# Tuning a minibinder against lactoylglutathione lyase

The starting design is a 78-residue minibinder that sets its strands, loops and second helix against a patch of lactoylglutathione lyase made mostly of loops. Nothing here is measured: every structure and outcome is a computed prediction.

The target, from the Terrabacteria group: MPHIDHAAIWVADLDDARDFYSHWFNGHANGLYENPRTGLRTHILQFTDGPWEERRTRLELMSRPDITALAERTGLGWAHVSFCLPGREDVDRLTADMAEAGVRIIDGPRETGDGYYEAAILDPEGNRIELLAADYSDDVALRPSH

The starting binder: MSDEVDVRVRILSPVGLTDVDLKAPRSASNRELAELGAREAARFAEENGIDLDRIVVQVYVDGRPLPAAALSLDALRR

This is the structural model for those sequences.
Amino acid sequence: MPHIDHAAIWVADLDDARDFYSHWFNGHANGLYENPRTGLRTHILQFTDGPWEERRTRLELMSRPDITALAERTGLGWAHVSFCLPGREDVDRLTADMAEAGVRIIDGPRETGDGYYEAAILDPEGNRIELLAADYSDDVALRPSH
Amino acid sequence: MSDEVDVRVRILSPVGLTDVDLKAPRSASNRELAELGAREAARFAEENGIDLDRIVVQVYVDGRPLPAAALSLDALRR
């Protein structure tokens, strides 16, 4: 069955982005890939301590010298990436730690109208990230995913 | 603590990436450096007719990014 293997984002500062996701989400980056013809540089981050063979959903960070303009943050298209945490207390704790460290918290933590518990933050380049609790309401957990 | 540090204010916007290279006293606090970054971003926004809420500012001191706590962008929040 198809599944999302990864999401990717363009960043201006690859090292800073890698360090941010490694620190806050326990990300484990692979070695740097460089395409010398285009200047593309990438890291792919796994967010488990398990082996790479487990093929959990990953985040790809990409930079290239000609990709410099900030995308419109409110508009049609992709909106955010969401990280799932074990429970509400984990969302609360991570959000509080992020706020203390100066990470911009833009919403929550709170229950949403559709039964999730989440917060929203910005990464260093203004990309929206949601933090989602895995222990959201039974009604949502039982809803068919069709 | 002796002289100056190299400061790079990186402004990300819909029109691209702009770096402003400045000097600041080595004694400057992280808040003062973040305020310097915010002032440069505000100037850039006005000169280019870009809303501040469409700009991201990063500040580098001697090539190293300023901590996130220091990058509270009060000027961009109005």
């Amino acid at each position: 069955m198809p599944h999302i293997d990864h999401a990717a984002i363009w960043v201006a500062d690859l090292d800073d982005a890698r360090d941010f996701y490694s620190h806050w989400f326990n990300g484990h980056a692979n070695g740097l890939y460089e395409n010398p013809r285009t200047g593309l540089r990438t890291h792919i981050l796994q967010f488990t301590d398990g082996p790479w063979e487990e093929r959990r959903t990953r985040l790809e960070l990409m930079s290239r010298p000609d990709i410099t303009a900030l995308a419109e943050r409110t508009g049609l298209g992709w909106a955010h990436v969401s990280f799932c945490l074990p429970g509400r207390e984990d969302v609360d704790r991570l959000t509080a730690d992020m706020a203390e460290a100066g990470v911009r918290i833009i919403d929550g933590p709170r229950e949403t109208g559709d039964g999730y518990y989440e917060a929203a933050i910005l990464d260093p380049e203004g990309n929206r990230i949601e933090l989602l609790a895995a222990d959201y309401s039974d009604d949502v957990a039982l809803r068919p995913s069709h | 603590m002796s002289d100056e540090v190299d400061v790079r204010v990186r402004i990300l916007s819909p029109v691209g990436l702009t770096d402003v290279d400045l000097k600041a006293p080595r004694s400057a606090s992280n808040r003062e450096l973040a305020e310097l970054g915010a002032r440069e971003a505000a100037r850039f926004a006005e000169e280019n007719g870009i809303d501040l809420d469409r700009i991201v500012v990063q500040v580098y001191v001697d090539g190293r990014p300023l901590p996130a706590a220091a990058l509270s962008l009060d000027a961009l929040r109005r």

Binder Leu12 and Val56 both rest against target Glu125, while the backbones of binder Ser13 and Leu17 hydrogen-bond to those of target Leu70 and Thr68. Binder Arg54 forms a salt bridge with target Glu72, binder Tyr60 hydrogen-bonds to target Asp13, and binder Ala69 makes a backbone link to target Ala101.

Each round makes substitutions in the best binder so far, the incumbent, and is judged against it.

## Round 1: Gln58Thr

Gln58, on the binder's third strand, only grazes target Asp13, Asp16, Pro124 and Glu125. Can threonine here be regarded as beneficial?

No, it is predicted to be highly detrimental, and the variant has no reliable placement on the target. A short, branched side chain may lack the reach this position needs.

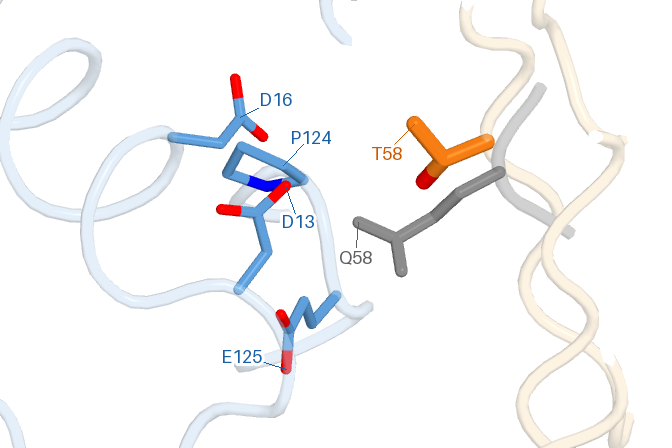
Gln58Thr, with the old side chain in gray, the new one in orange, and target Asp13, Asp16, Pro124 and Glu125 in blue. Dashes in these pictures mark polar contacts in a single prediction; only those that persist from model to model count as bonds in the text.

## Round 2: Val15Gln and Val56Leu

The binder's loop residue Val15 brushes target Ala69, and Val56, on the third strand, rests on target Glu125. Do glutamine and leucine, respectively, improve the fit?

No, predicted binding worsens, and the pose becomes uncertain. Leucine may fit less neatly than valine, but the two effects cannot be separated.

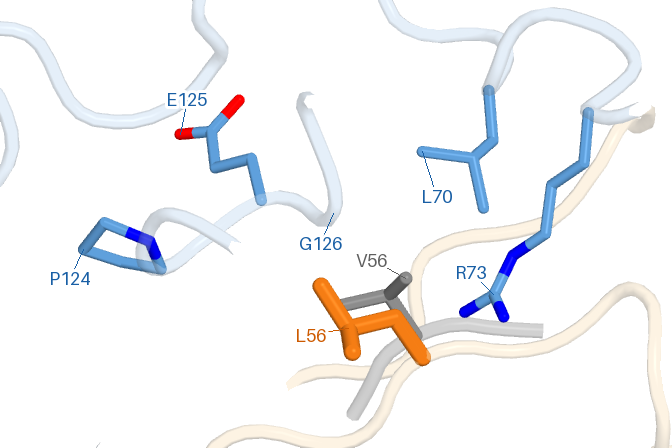
Val56Leu beside target Leu70, Arg73, Pro124, Glu125 and Gly126.

## Round 3: Arg10Val

Arg10, on the binder's first strand, makes only glancing contact with target Ala12. Does valine raise, lower or preserve binding?

It lowers predicted binding sharply, leaving no convincing pose. So faint a contact does not explain the loss, though arginine's charge may suit the acidic surface nearby.

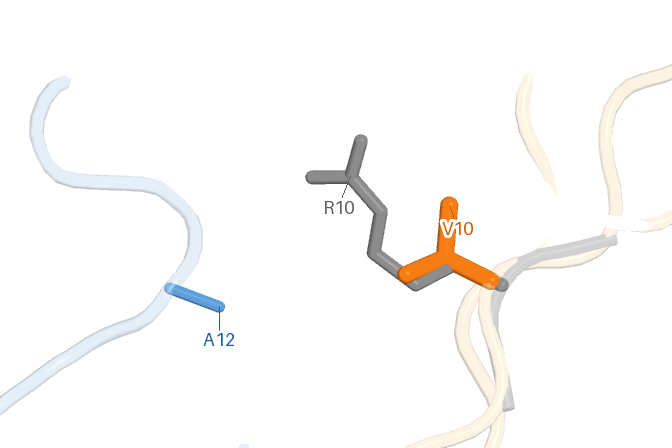
Arg10Val near target Ala12, with the variant laid onto the earlier design's pose.

## Round 4: Leu12Tyr

Also on the first strand, binder Leu12 nestles among target Ala12, Leu70 and Glu125. Does tyrosine impair binding?

Yes, modelled binding is badly impaired, and the binder has no clear seat. The larger, rigid ring probably overfills a space suited to leucine.

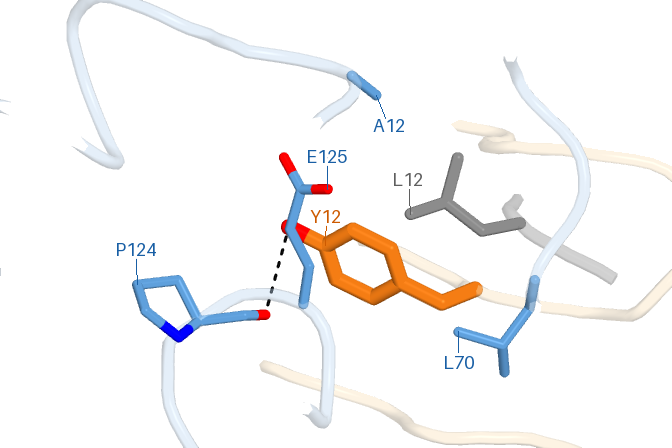
Leu12Tyr among target Ala12, Leu70, Pro124 and Glu125.

## Round 5: Ala69Ser

Binder Ala69, in the second helix, shares a backbone hydrogen bond with target Ala101. Is serine positive, negative or null for affinity?

Strongly negative, by prediction, with no trustworthy pose. Serine offers the same backbone groups, so the cause may be indirect, such as its weaker preference for helices.

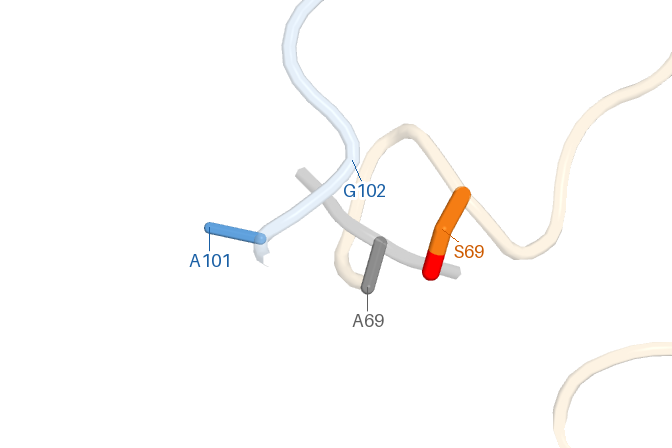
Ala69Ser next to target Ala101 and Gly102.

## Round 6: Gly16Leu

Gly16 sits in a binder loop, skimming target Thr68 and Ala69. Does leucine here benefit engagement of the target?

No, the computed effect is detrimental, and the placement is unresolved. Glycine allows backbone angles that other residues resist, and this loop may need them.

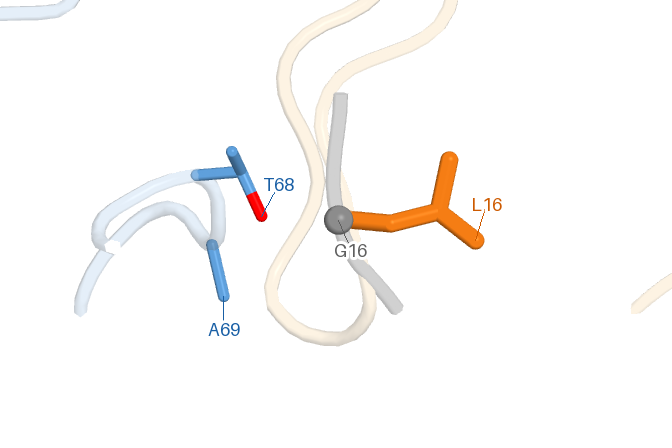
Gly16Leu alongside target Thr68 and Ala69.

## Round 7: Arg54Tyr and Tyr60His

Binder Arg54 reaches from a loop to pair with target Glu72, while Tyr60, on the third strand, leans on and hydrogen-bonds to target Asp13. Do tyrosine at 54 and histidine at 60 improve complementarity?

No, binding is expected to worsen, and no dependable pose emerges. Two contacts with acidic residues are altered at once, so either substitution could be responsible.

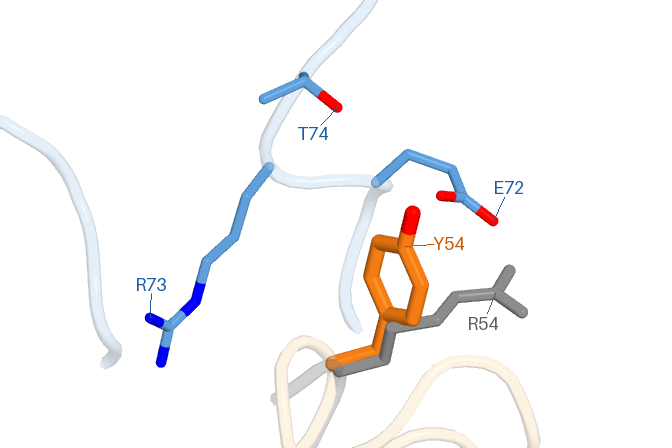
Arg54Tyr with target Glu72, Arg73 and Thr74.

## Round 8: Tyr60His

Now binder Tyr60, the partner of target Asp13, changes alone. Does histidine raise, lower or preserve binding?

It lowers predicted binding and leaves the pose in doubt. Shorter and mostly uncharged, histidine may serve the carboxylate poorly. This substitution is enough to cause a loss, so the effect of Arg54Tyr remains unknown.

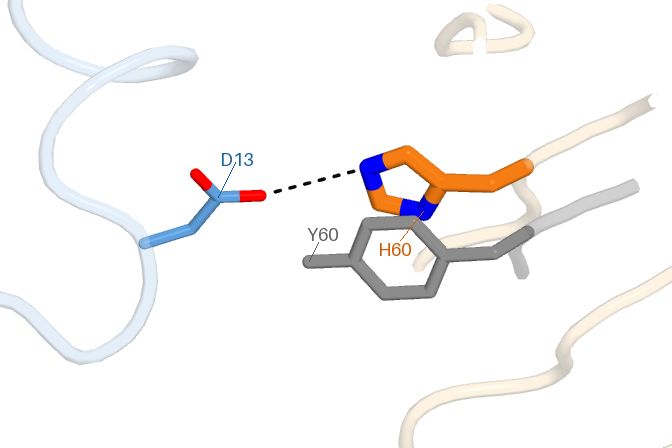
Tyr60His beside target Asp13.

## Round 9: Ser13Asn and Gly16Asn

Within one binder loop, Ser13 bonds backbone to backbone with target Leu70, and Gly16 lightly touches target Thr68 and Ala69. Does asparagine at both positions impair binding?

Yes, severely, according to the prediction, which cannot place the binder with confidence. Larger side chains may distort the loop, though neither can be singled out.

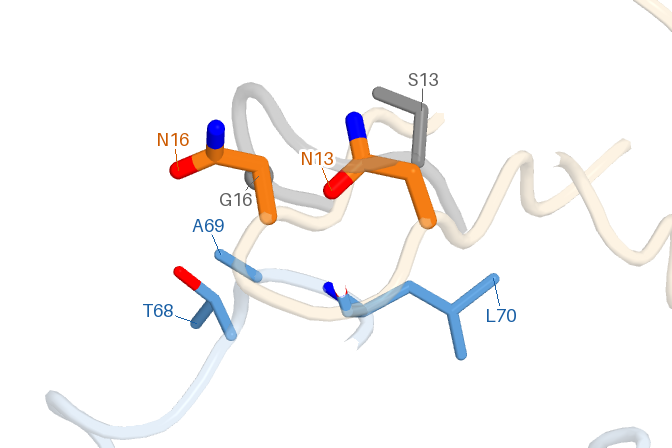
Ser13Asn and Gly16Asn near target Thr68, Ala69 and Leu70, overlaid on the earlier design's pose.

## Round 10: Leu71Gln

Leu71, in the binder's second helix, has no consistent contact with the target. Does glutamine rate as positive, negative or null for affinity?

Positive, the prediction says, and this variant becomes the incumbent. Gln71 hydrogen-bonds to the backbone of target Ala99 and Val103 and lies against target Gly102. Elsewhere, binder Pro65 now meets target Asp16, and binder Asp74 meets target Arg104. The amide probably anchors the helix by satisfying exposed backbone groups where a target helix gives way to a loop, something leucine cannot do.

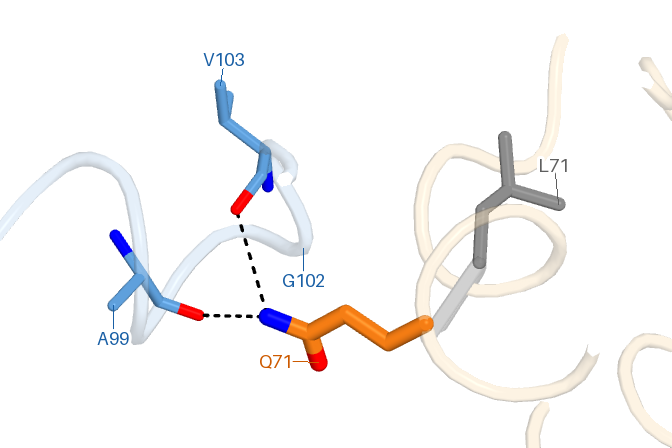
Leu71Gln with target Ala99, Gly102 and Val103, the old binder laid onto the new pose.

## Round 11: Leu12Asn and Gln71Asn

In the incumbent, Leu12 presses against target Leu70 and Glu125, and Gln71 holds the backbone of target Ala99 and Val103. Can asparagine at both sites be considered beneficial?

No, it is modelled as very detrimental, with no settled pose. Position 12 loses a hydrophobic side chain and the amide at 71 loses a carbon of reach; either or both could matter.

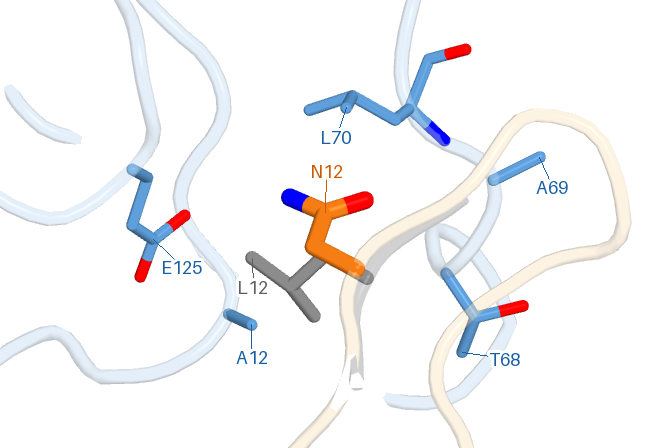
Leu12Asn near target Ala12, Leu70 and Glu125, superposed on the earlier design's pose.

## Round 12: Ser13Phe

Binder Ser13 holds target Leu70 through its main chain. Does phenylalanine improve the fit of this loop?

No, predicted binding becomes far worse, without a credible pose. Even a backbone contact can depend on the side chain, and a bulky ring may prevent the close approach it requires.

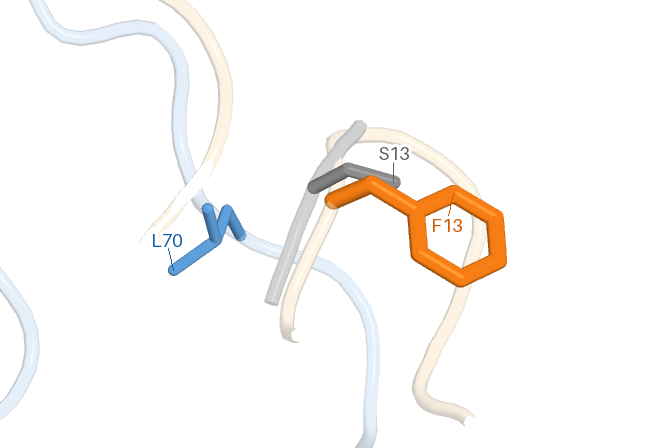
Ser13Phe next to target Leu70.

## Round 13: Tyr60Lys

Binder Tyr60 still rests against target Asp13 and hydrogen-bonds to it. Does lysine raise, lower or preserve binding?

It raises predicted binding, and Lys60 joins Gln71 in the incumbent. The lysine forms a salt bridge with target Asp13. Binder Pro67 also gains contact with target Gly102, while binder Pro65 leaves target Asp16. Lysine combines reach with a full positive charge, which plausibly explains why it helps where histidine does not.

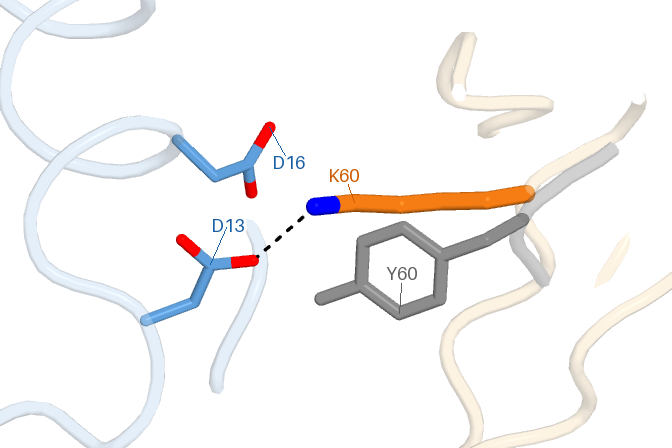
Tyr60Lys with target Asp13 and Asp16.

## Round 14: Lys60Ile

The incumbent's Lys60 pairs with target Asp13. Does swapping it for isoleucine impair binding?

Yes, computed binding suffers greatly, and the docking is no longer clear. Isoleucine suits strands, but its side chain offers a carboxylate neither charge nor a hydrogen bond, which likely accounts for the loss.

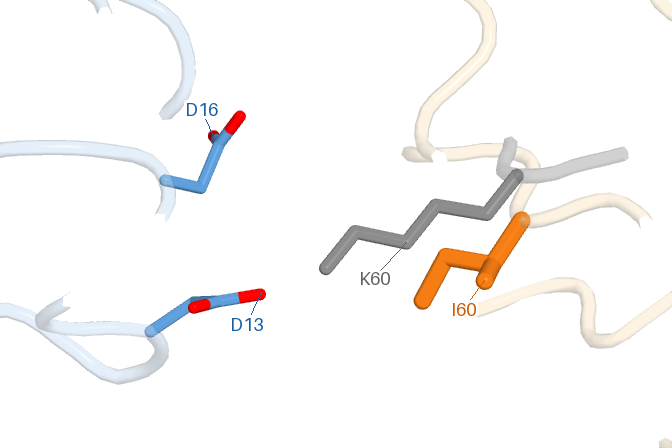
Lys60Ile with target Asp13 and Asp16.

## Round 15: Arg10Val

Binder Arg10 now grazes both Ala12 and Asp13 of the target. In this incumbent, is valine positive, negative or null for affinity?

Strongly negative again in the prediction, with no reliable pose. The repeat suggests a role the contacts miss, perhaps in long-range attraction or in the binder's own fold.

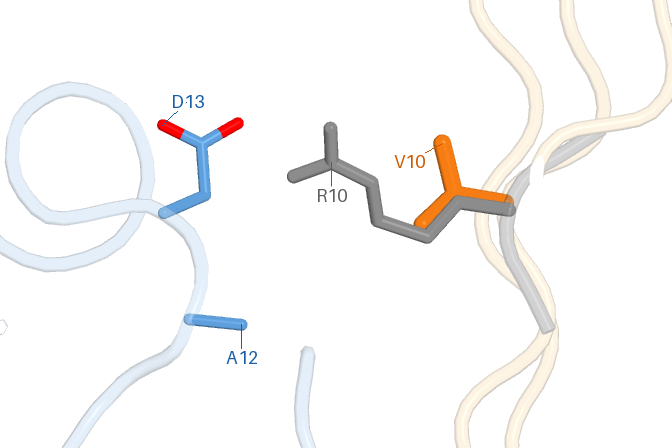
Arg10Val near target Ala12 and Asp13.

## Round 16: Gln58Met and Ala70Gly

By now binder Gln58 hydrogen-bonds to target Asp16 and the backbone of target Pro124, while Ala70, in the binder's second helix, sits against target Arg104. Can methionine at 58 with glycine at 70 be regarded as beneficial?

Yes, the pair is predicted to be beneficial, and both enter the incumbent. Met58 trades those hydrogen bonds for packing against target Glu125, and Gly70 scarcely reaches target Arg104. Methionine keeps the length that threonine lacks, and glycine may give the arginine room, but neither can claim the credit alone.

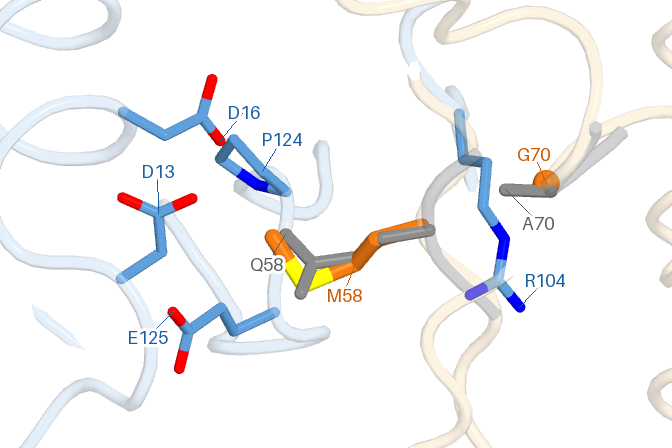
Gln58Met and Ala70Gly with target Asp13, Asp16, Arg104, Pro124 and Glu125.

## Round 17: Gln71Phe

Binder Gln71 lies on target Gly102 and bonds to the backbone of target Ala99 and Val103. Does phenylalanine improve complementarity?

No, modelled binding worsens greatly. Phe71 finds no lasting contact, binder Pro67 loses target Gly102, and binder Asp74 loses target Arg104. This supports the idea that the amide holds the surrounding helix against the target.

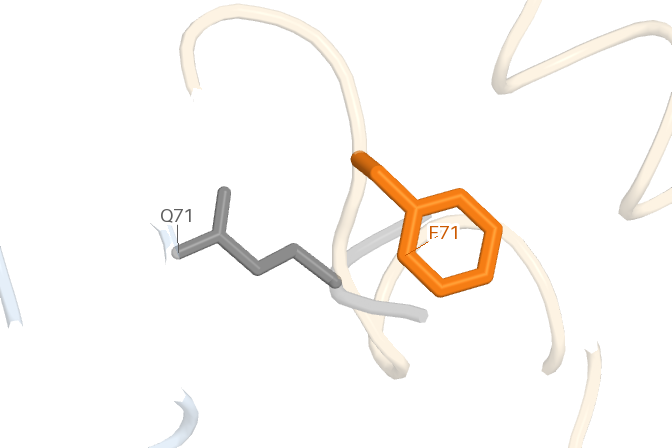
Gln71Phe, with the old binder laid onto the new pose.

## What this target wants from a binder

The best design comes from round 16, carries Gln58Met, Tyr60Lys, Ala70Gly and Leu71Gln, and is predicted to be far better than the start, with a confidently modelled interface.

Its sequence: MSDEVDVRVRILSPVGLTDVDLKAPRSASNRELAELGAREAARFAEENGIDLDRIVVMVKVDGRPLPAAGQSLDALRR

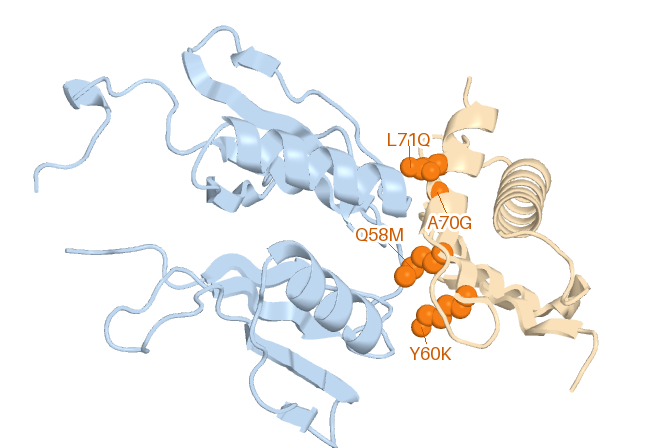
The final complex, with the target in pale blue, the binder in pale orange and the side chains that differ from the start as orange spheres.

The predictions favor nonpolar packing around target Leu70 and Glu125: binder Leu12 and Val56 touch both, and Met58 joins them on the glutamate. Position 58 seems to prefer a long, unbranched side chain. Nearby, small residues at binder positions 13 and 16 appear to suit the loop that bonds to the backbone of target Leu70, while binder Leu17 rests on target Thr68.

Around that patch, they favor well-matched polar partners. The clearest are lysine at binder position 60, for target Asp13, and glutamine at 71, for the backbone of target Ala99 and Val103. Binder Arg54 and Asp74 add salt bridges to target Glu72 and Arg104, although binder Arg77 leaves a like charge close to the latter.

They disfavor aromatic rings at binder positions 12, 13 and 71, leucine at 16, threonine at 58, and histidine or isoleucine at 60. They also favor keeping binder Arg10 and Ala69, which seem to matter more than their side-chain contacts suggest.